# Mutating a nanobody against a TetR family regulator

The starting design is a nanobody modelled against the side of a TetR family transcriptional regulator from Actinomycetes, touching it mainly through CDR2 and CDR3. All structures and changes in binding here come from computational predictions, not from measurements.

Target sequence: MRIDAAQRIQKENRVRAAMDRLLRGEIPPGGGCDIKTLAREAGVDRTAFYGNRPCAHLRTEFEQRVQQLQDAGQTPDPKTAQIERLKSEIDKLRNRLNQANSTVEELSDFRTQALARLAAQHEEILRLRATPDPNTNIARLPPTRQKTIGPC

Starting nanobody: QVQLVESGGGLVQTGGSLRLSCAASGRDSDFDLTGWFRQAPGKEREFVSSISSDGDVTFYANSVKGRFTISRDNAKNTVYLQMNSLKAEDTAVYYCAANDDFSLYSRRAESYDYWGQGTQVTVSS

The two are predicted to dock like this:
């Protein structure tokens, strides 16, 4: 079974892009600069990085780039990285709250409109039930014809 | 249950050599990162060397570069530290350490979840 070369290249580009972000310190909430987070950010199964699997060379590339950063003394402070992760989580939670508030507003508007329509339908039903026969309510202009009061 | 067992420590003269071994056993003992730390009397534990899961990427403290070589044998699930040209300042308890995931902070002890009991290395003049 042959793997599409274009799909393999796209996967590798996603992995390398995620690698670049992590090594710059752009760490997602709950993550770290590690293989687990790299897999998650690239949308690949972590097992793809091991053995003879297609992304094994990319794991080695990540490890080598970590080695180069450490040898150059350019490893960021772990506390700074944690602060950036928490700030990103706060932004995501704020966005979720804003979306939830918008949904509540939309549902409140729908509820208000639905209640108004139900009230109108109820009043119409009451009006129709108070009218025994629609034909007997044909335009009551002044009664010009005798209503039977007595026998004649 | 994971166990890391060090061996190969001992007494050696300055300029001599020792090879430390760290055998990993138990369930889930396929570590992404395995290495060595050491602690001399009265000093803080310090990083010595570590190695990636397939052995392709290695890390060394500046004080041991060129003298120590880390390697691994995945068939035996064992990591080795070959220590050559030993000096008195290499005297310490050497600890094997390992972690499930490879991370940027591989030189920090806090990045390692599993630890051995340590093996003494003494270098005499």
């Amino acid at each position: 079974m042959r793997i599409d070369a274009a799909q393999r290249i796209q996967k590798e580009n996603r992995v390398r892009a995620a690698m670049d972000r992590l090594l710059r310190g752009e760490i997602p909430p709950g993550g770290g600069c590690d293989i687990k987070t790299l897999a998650r950010e690239a949308g690949v199964d972590r097992t793809a990085f091991y053995g003879n699997r297609p992304c094994a060379h990319l794991r080695t590339e990540f490890e080598q780039r970590v080695q180069q950063l450490q040898d150059a003394g350019q490893t960021p402070d772990p506390k700074t990285a944690q602060i950036e992760r928490l700030k990103s989580e706060i932004d995501k939670l704020r966005n979720r709250l804003n979306q939830a508030n918008s949904t509540v507003e939309e549902l409140s508007d729908f509820r208000t409109q639905a209640l108004a329509r139900l009230a109108a339908q109820h009043e119409e039903i009451l009006r129709l039930r108070a009218t025994p026969d629609p034909n007997t309510n044909i335009a009551r202009l002044p009664p010009t014809r005798q209503k039977t009061i007595g026998p004649c | 249950q994971v166990q890391l067992v060090e061996s190969g420590g001992g007494l050696v003269q300055t300029g001599g050599s020792l090879r430390l071994s760290c055998a990993a056993s138990g369930r889930d003992s396929d570590f992404d990162l395995t290495g060595w730390f050491r602690q001399a009397p009265g000093k803080e534990r310090e990083f010595v060397s570590s190695i990636s899961s397939d052995g392709d990427v290695t890390f060394y403290a500046n004080s041991v570069k060129g003298r120590f070589t880390i390697s691994r044998d995945n068939a035996k699930n064992t990591v080795y530290l070959q220590m050559n040209s030993l000096k008195a300042e290499d005297t310490a308890v050497y600890y094997c350490a390992a972690n499930d995931d490879f991370s940027l902070y591989s030189r920090r002890a806090e990045s390692y979840d599993y630890w051995g009991q340590g093996t003494q290395v003494t270098v005499s003049s």

Residues are numbered sequentially along each chain, not by an antibody scheme. The binder's CDR3 lies along the target's C33 to K36 and reaches across to P78, while CDR2 rests on the target helix running from R59 to D71. The binder's D32 in CDR1, D54 in CDR2 and K65 in the framework form salt bridges with the target's R46, R59 and D71, respectively. Each step mutates the incumbent, the best design so far, and is compared with it.

1. What happens with S52T in CDR2 and R107P in CDR3? The variant ranks far lower, with no reliable pose. The binder's S52 only grazes the target's E63, but R107 hydrogen-bonds to the target's Q70 and pairs with D71. Proline can do neither and restricts the backbone, which makes it a plausible culprit.

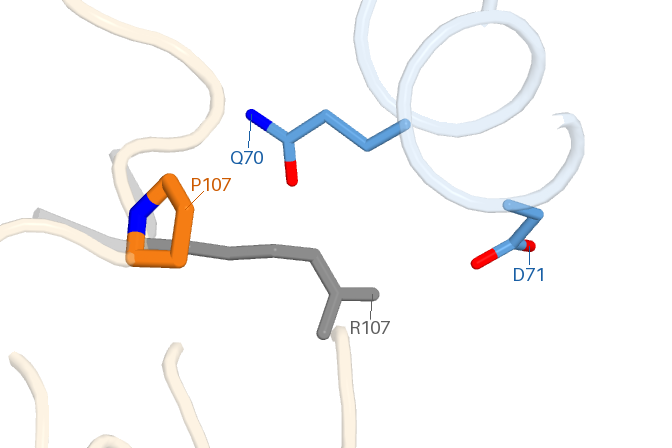
R107P, overlaid on the earlier pose near the target's Q70 and D71, with the old side chain gray, the new one orange and target residues blue. Each close-up shows one of several predicted models, with close polar atoms joined by dashes; the text goes by what most predictions agree on, which may be fewer bonds.

2. How do S53P in CDR2 and F102L in CDR3 fare? They bring a large predicted loss, and the complex becomes uncertain. The binder's S53 hydrogen-bonds to the target's R59, and F102 nestles against the target's F62, E63 and V66. Proline lacks the hydroxyl and leucine offers less surface than the ring, so either could be responsible.

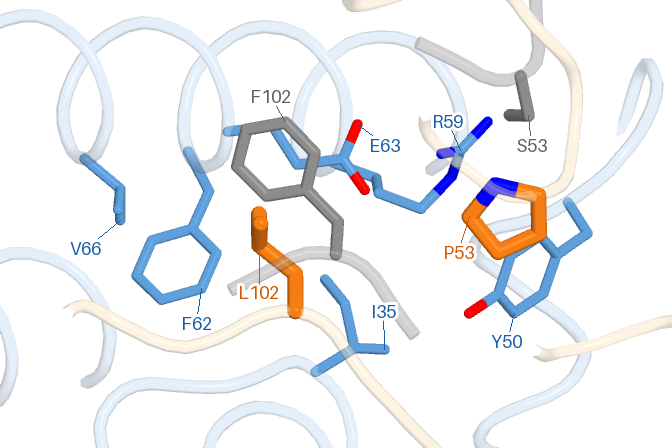
F102L and S53P with the target's I35, R59, F62, E63 and V66.

3. What about S103W and R108F, both in CDR3? This pair comes out far behind in the prediction, without a settled placement. The binder's S103 sits against the target's D34, and R108 against its P78. Tryptophan may be too bulky for the serine's spot, while phenylalanine removes a charge facing an acidic stretch of the target.

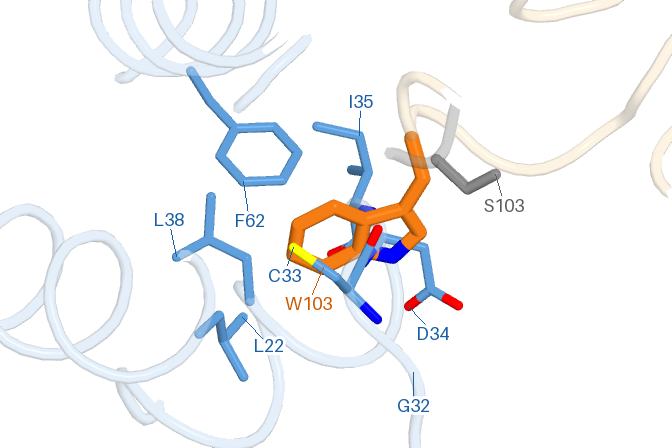
S103W overlaid on the earlier pose near the target's C33, D34 and I35.

4. What do S103N and L104I do to CDR3? They are predicted to impair binding severely, and no dependable pose emerges. Next to S103, the binder's L104 lies among the target's C33, V66, L69, T75 and P76, with backbone hydrogen bonds to C33 and Q70. Both mutations are chemically mild, and the contacts do not explain the result.

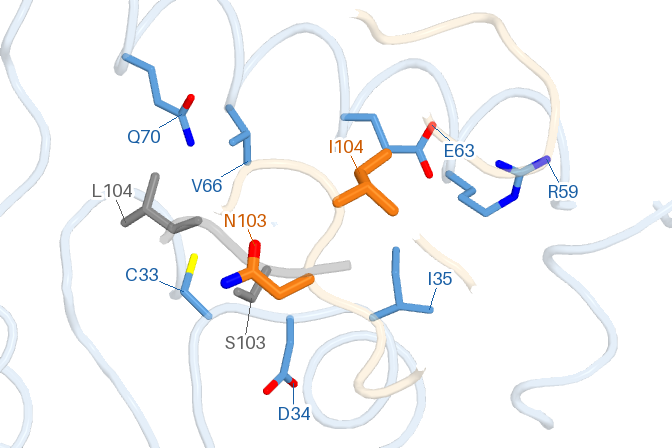
L104I and S103N overlaid on the earlier pose near the target's C33, D34, V66 and Q70.

5. How does CDR3 respond to D100N and D101G? The design ranks far lower and cannot be placed with confidence. The binder's D100 hydrogen-bonds through its backbone to the target's R46. D101 forms a salt bridge with that arginine and hydrogen-bonds to the target's backbone at I35 and K36. Glycine removes this side chain and may also loosen the loop.

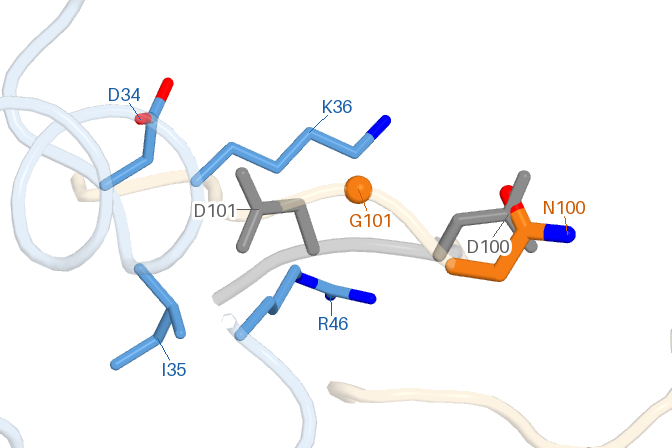
D101G and D100N overlaid on the earlier pose near the target's D34, I35, K36 and R46.

6. What comes of pairing S103N with S106V in CDR3? The result is a predicted gain, and this becomes the incumbent. The binder's N103 rests on the target's D34 as serine did, while V106 trades a hydrogen bond to the target's Q70 for packing against it. The binder's R107 loses its salt bridge to the target's D71. Added nonpolar contact may outweigh these losses, but neither mutation is tested alone.

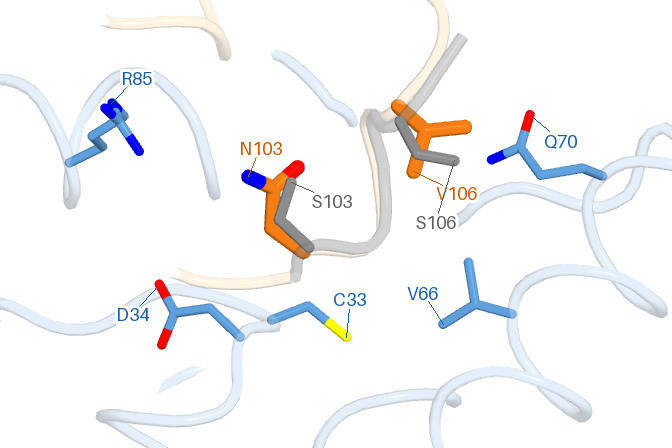
S103N and S106V with the target's C33, D34, V66 and Q70.

7. Where do S53R in CDR2 and L104I in CDR3 leave the design? It comes out ahead in the prediction, and both mutations are kept. The binder's R53 leans on the target's Y50, whereas serine bonded to the target's R59. I104 retains the backbone bonds and the packing on the target's C33, V66 and T75, but loses P76. The binder's R108 gains a salt bridge to the target's D77. N103 and I104 fared poorly together in step 4, so their effect evidently depends on the rest of the sequence.

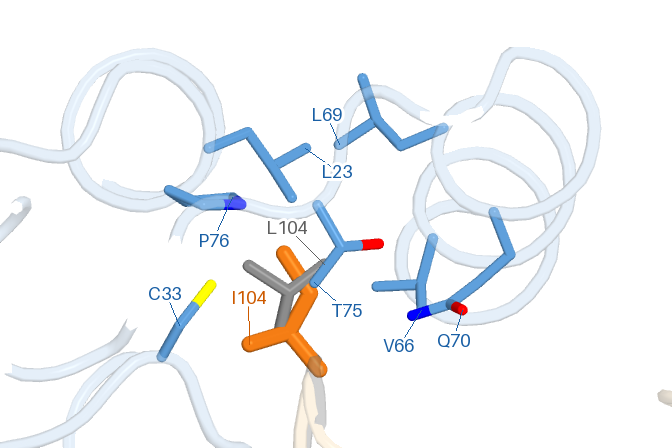
L104I among the target's C33, V66, L69, Q70, T75 and P76.

8. What is the effect of S52T in CDR2 with S111R in CDR3? The variant ranks lower. The binder's T52 makes fuller contact with the target's E63, and R111 brushes the target's P78, where serine had no steady partner. The binder's I104 picks up the target's P76, but Y105 slips off T75. These small trades give no clear reason for the loss.

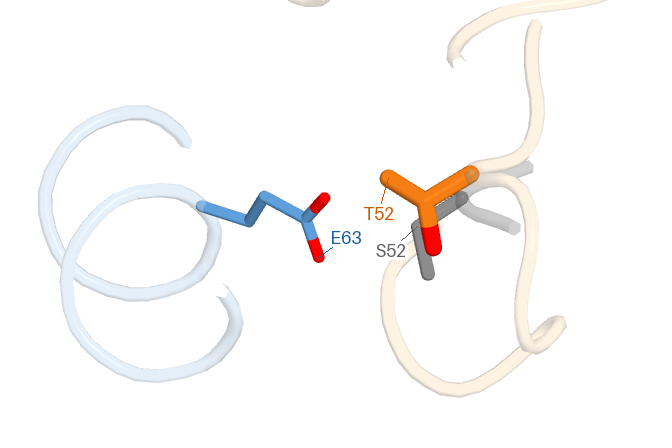
S52T beside the target's E63.

9. How do Y105L and V106Q in CDR3 compare? They give a large predicted loss and no trustworthy pose. The binder's Y105 lies on the target's T75 and P78 and hydrogen-bonds to the backbone of P76. Leucine has neither the ring, which suits a proline surface, nor the hydroxyl. Glutamine also replaces valine's compact contact with the target's Q70.

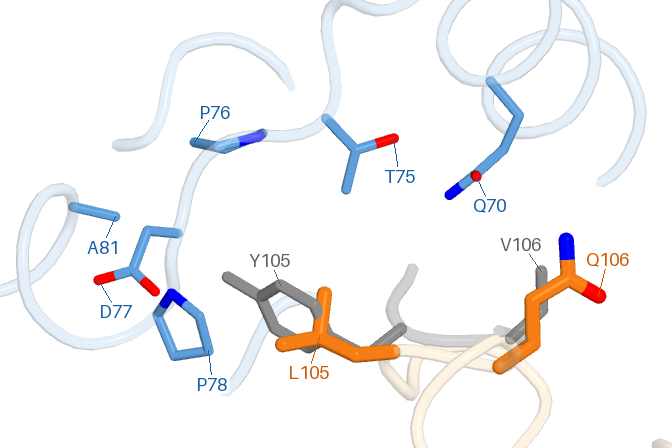
Y105L and V106Q overlaid on the earlier pose near the target's Q70, T75, P76 and P78.

10. What follows from D101S and Y105W in CDR3? They are predicted to impair binding. The binder's S101 still bonds to the target's K36 backbone but gives up aspartate's packing and its salt bridge to R46. W105 covers the target's T75 and P78 without the hydrogen bond to P76. The binder's D32 also loses its bridge to the target's R46, so several polar losses may add up.

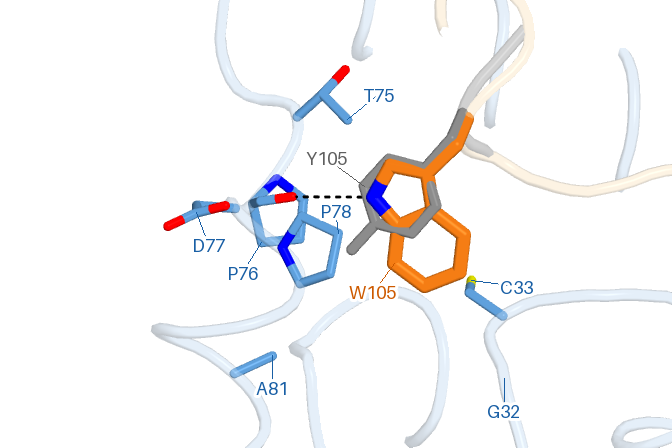
Y105W with the target's T75, P76 and P78.

11. What if S52T in CDR2 comes with F102H in CDR3? The variant falls far behind in the prediction, its position unresolved. Threonine adds just a methyl near the target's E63. Histidine puts a smaller, polar ring where phenylalanine meets the target's F62 and V66, probably a poor match for those nonpolar side chains.

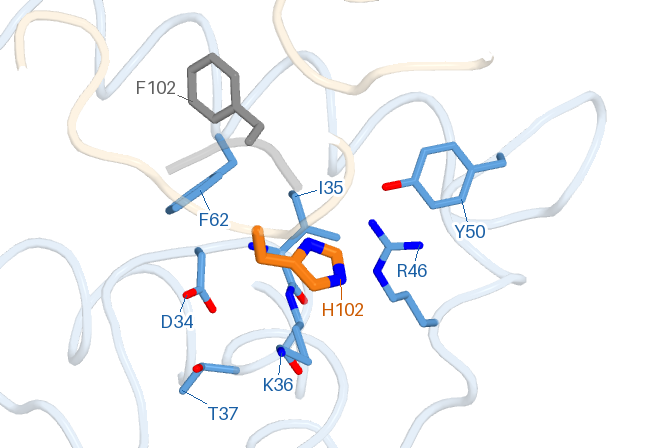
F102H overlaid on the earlier pose near the target's I35, R46, Y50 and F62.

12. How does the design take D100W and F102L in CDR3? It ranks far lower, with no convincing pose. The binder's D100 meets the target's R46 through its backbone, and tryptophan may crowd that spot. Leucine again removes the ring lying against the target's F62. Steps 2, 11 and 12 together suggest that F102 matters, though each includes a second mutation.

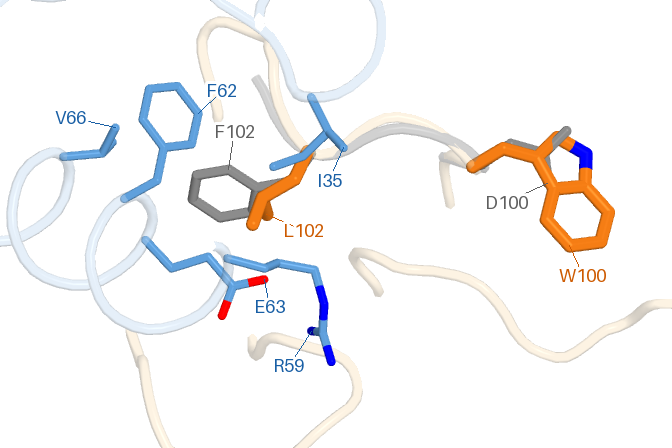
F102L and D100W overlaid on the earlier pose near the target's I35, F62, E63 and V66.

13. What do R107D and R108D in CDR3 bring? The predicted loss is large, and the binding mode is uncertain. The binder's R107 hydrogen-bonds to the target's Q70, while R108 pairs with the target's D77 and rests on P78. Aspartates have less reach and would likely be repelled by the target's D71 and D77.

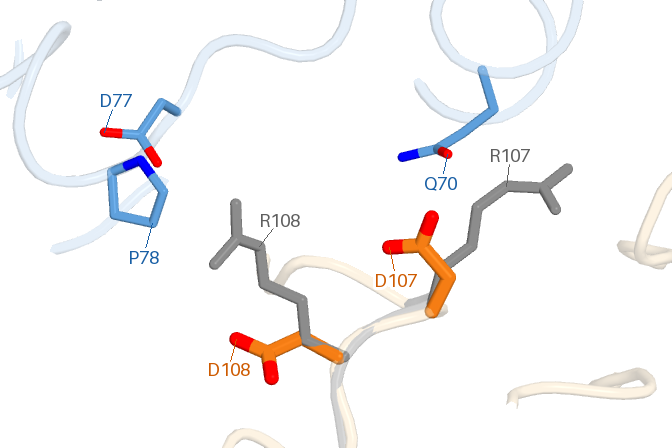
R108D and R107D overlaid on the earlier pose near the target's Q70, D77 and P78.

14. How do R53T in CDR2 and D101E in CDR3 turn out? They come out behind in the prediction. The binder's T53 abandons the target's Y50 and only skims its R59. E101 keeps the salt bridge to the target's R46, along with the like charge near D34. The binder's S52 gains a hydrogen bond to the target's E63, but its D32 and D100 both lose their links to R46, perhaps displaced by the longer glutamate.

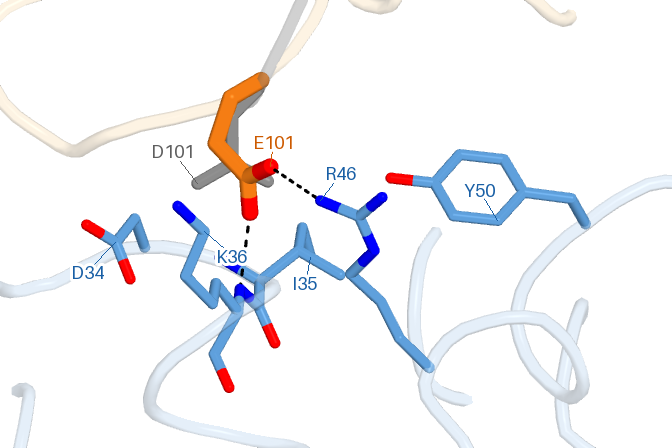
D101E with the target's D34, I35, K36 and R46.

15. What about V57H in CDR2 together with D100I in CDR3? This variant ranks lower. The binder's H57 keeps valine's contacts with the target's E63, Q64 and Q67, reaches T60, and adds hydrogen bonds to E63 and Q64. I100 retains the backbone bond to the target's R46. However, the binder's D32 loses that arginine and its D101 stops bonding to the target's K36 backbone, which may outweigh the new contacts.

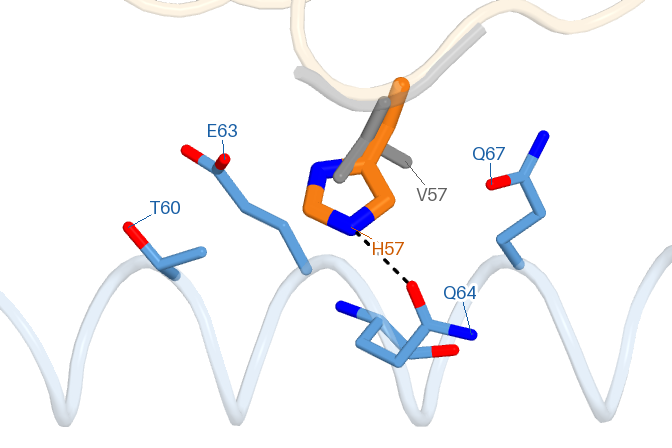
V57H with the target's T60, E63, Q64 and Q67.

16. What is the outcome of D101R and Y105V in CDR3? They are predicted to impair binding greatly, leaving no reliable complex. Arginine brings a long, positive side chain toward the target's K36 and R46, inviting repulsion. Valine is probably too short to replace tyrosine across the target's T75 and P78, and its side chain cannot hydrogen-bond to P76.

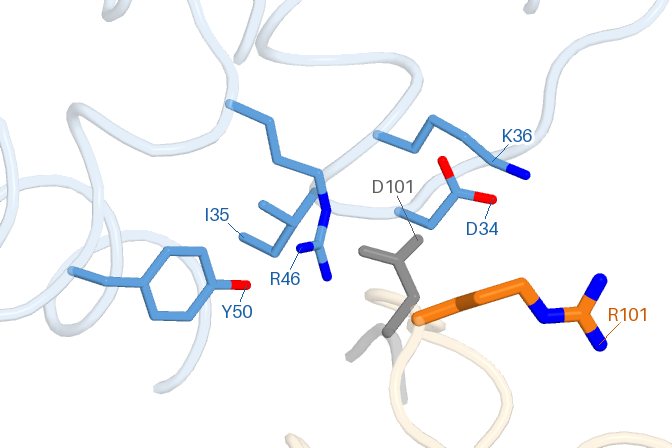
D101R overlaid on the earlier pose near the target's D34, K36 and R46.

17. What happens when S52T in CDR2 accompanies D101N in CDR3? The pair gives a predicted gain and becomes the incumbent. The binder's T52 presses against the target's E63. N101 gives up the salt bridge to the target's R46, but hydrogen-bonds to the target's D34 and to the backbone of I35 and K36. The neutral amide plausibly helps by turning a repulsion with D34 into a bond, though its share cannot be separated from threonine's.

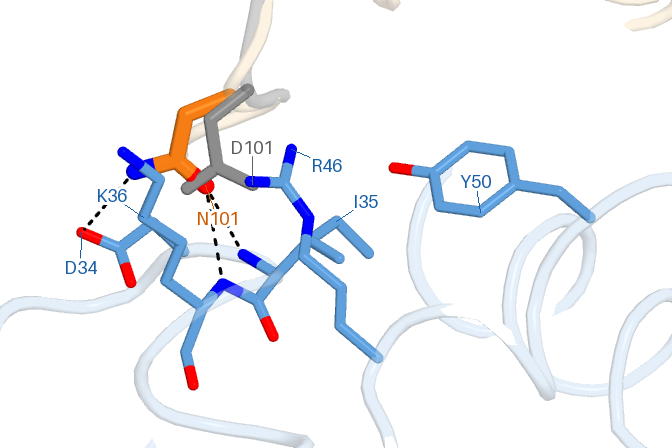
D101N with the target's D34, I35, K36 and R46.

The design from step 17 is the best overall. It carries S52T, S53R, D101N, S103N, L104I and S106V, has a confidently predicted interface, and ranks far higher than the start.

Final nanobody: QVQLVESGGGLVQTGGSLRLSCAASGRDSDFDLTGWFRQAPGKEREFVSSITRDGDVTFYANSVKGRFTISRDNAKNTVYLQMNSLKAEDTAVYYCAANDNFNIYVRRAESYDYWGQGTQVTVSS

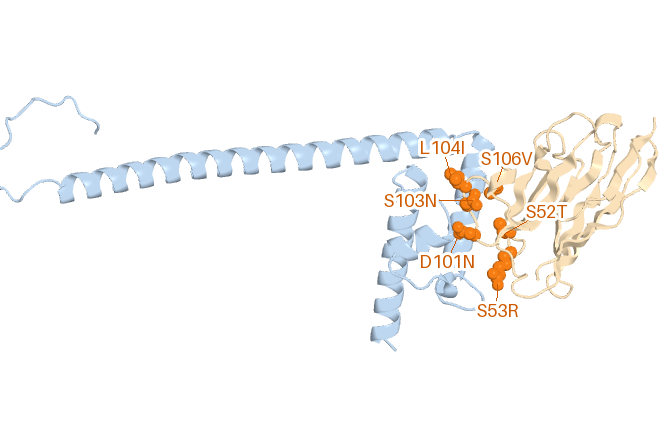
The final complex, with the target pale blue, the binder pale orange and the mutated side chains as orange spheres.

What does this target want from a binder? The predictions favor a CDR3 whose backbone pairs with the target's C33 and I35. On the binder, that loop does best with phenylalanine at 102 against the target's F62 and V66, an aliphatic side chain at 104, and tyrosine at 105 over the target's T75 to P78. A neutral amide at binder position 101 suits the mixed charges of the target's D34, K36 and R46. Arginines at 107 and 108 suit the target's acidic side near D71 and D77, even though neither forms a salt bridge in the final model.

Around this core, the predictions favor the binder's T52, R53 and V106 packing on the target's E63, Y50 and Q70, respectively, with N103 beside D34. They also favor preserving the salt bridge from the binder's D32 to the target's R46, which is lost in several lower-ranking variants. Since every mutation comes with a partner, these preferences are inferences. On that evidence, the things to avoid are replacing F102, removing the ring at 105, placing bulky residues at 100 or 103, putting a positive charge at 101 or acids at 107 and 108, and introducing proline into the contact loops.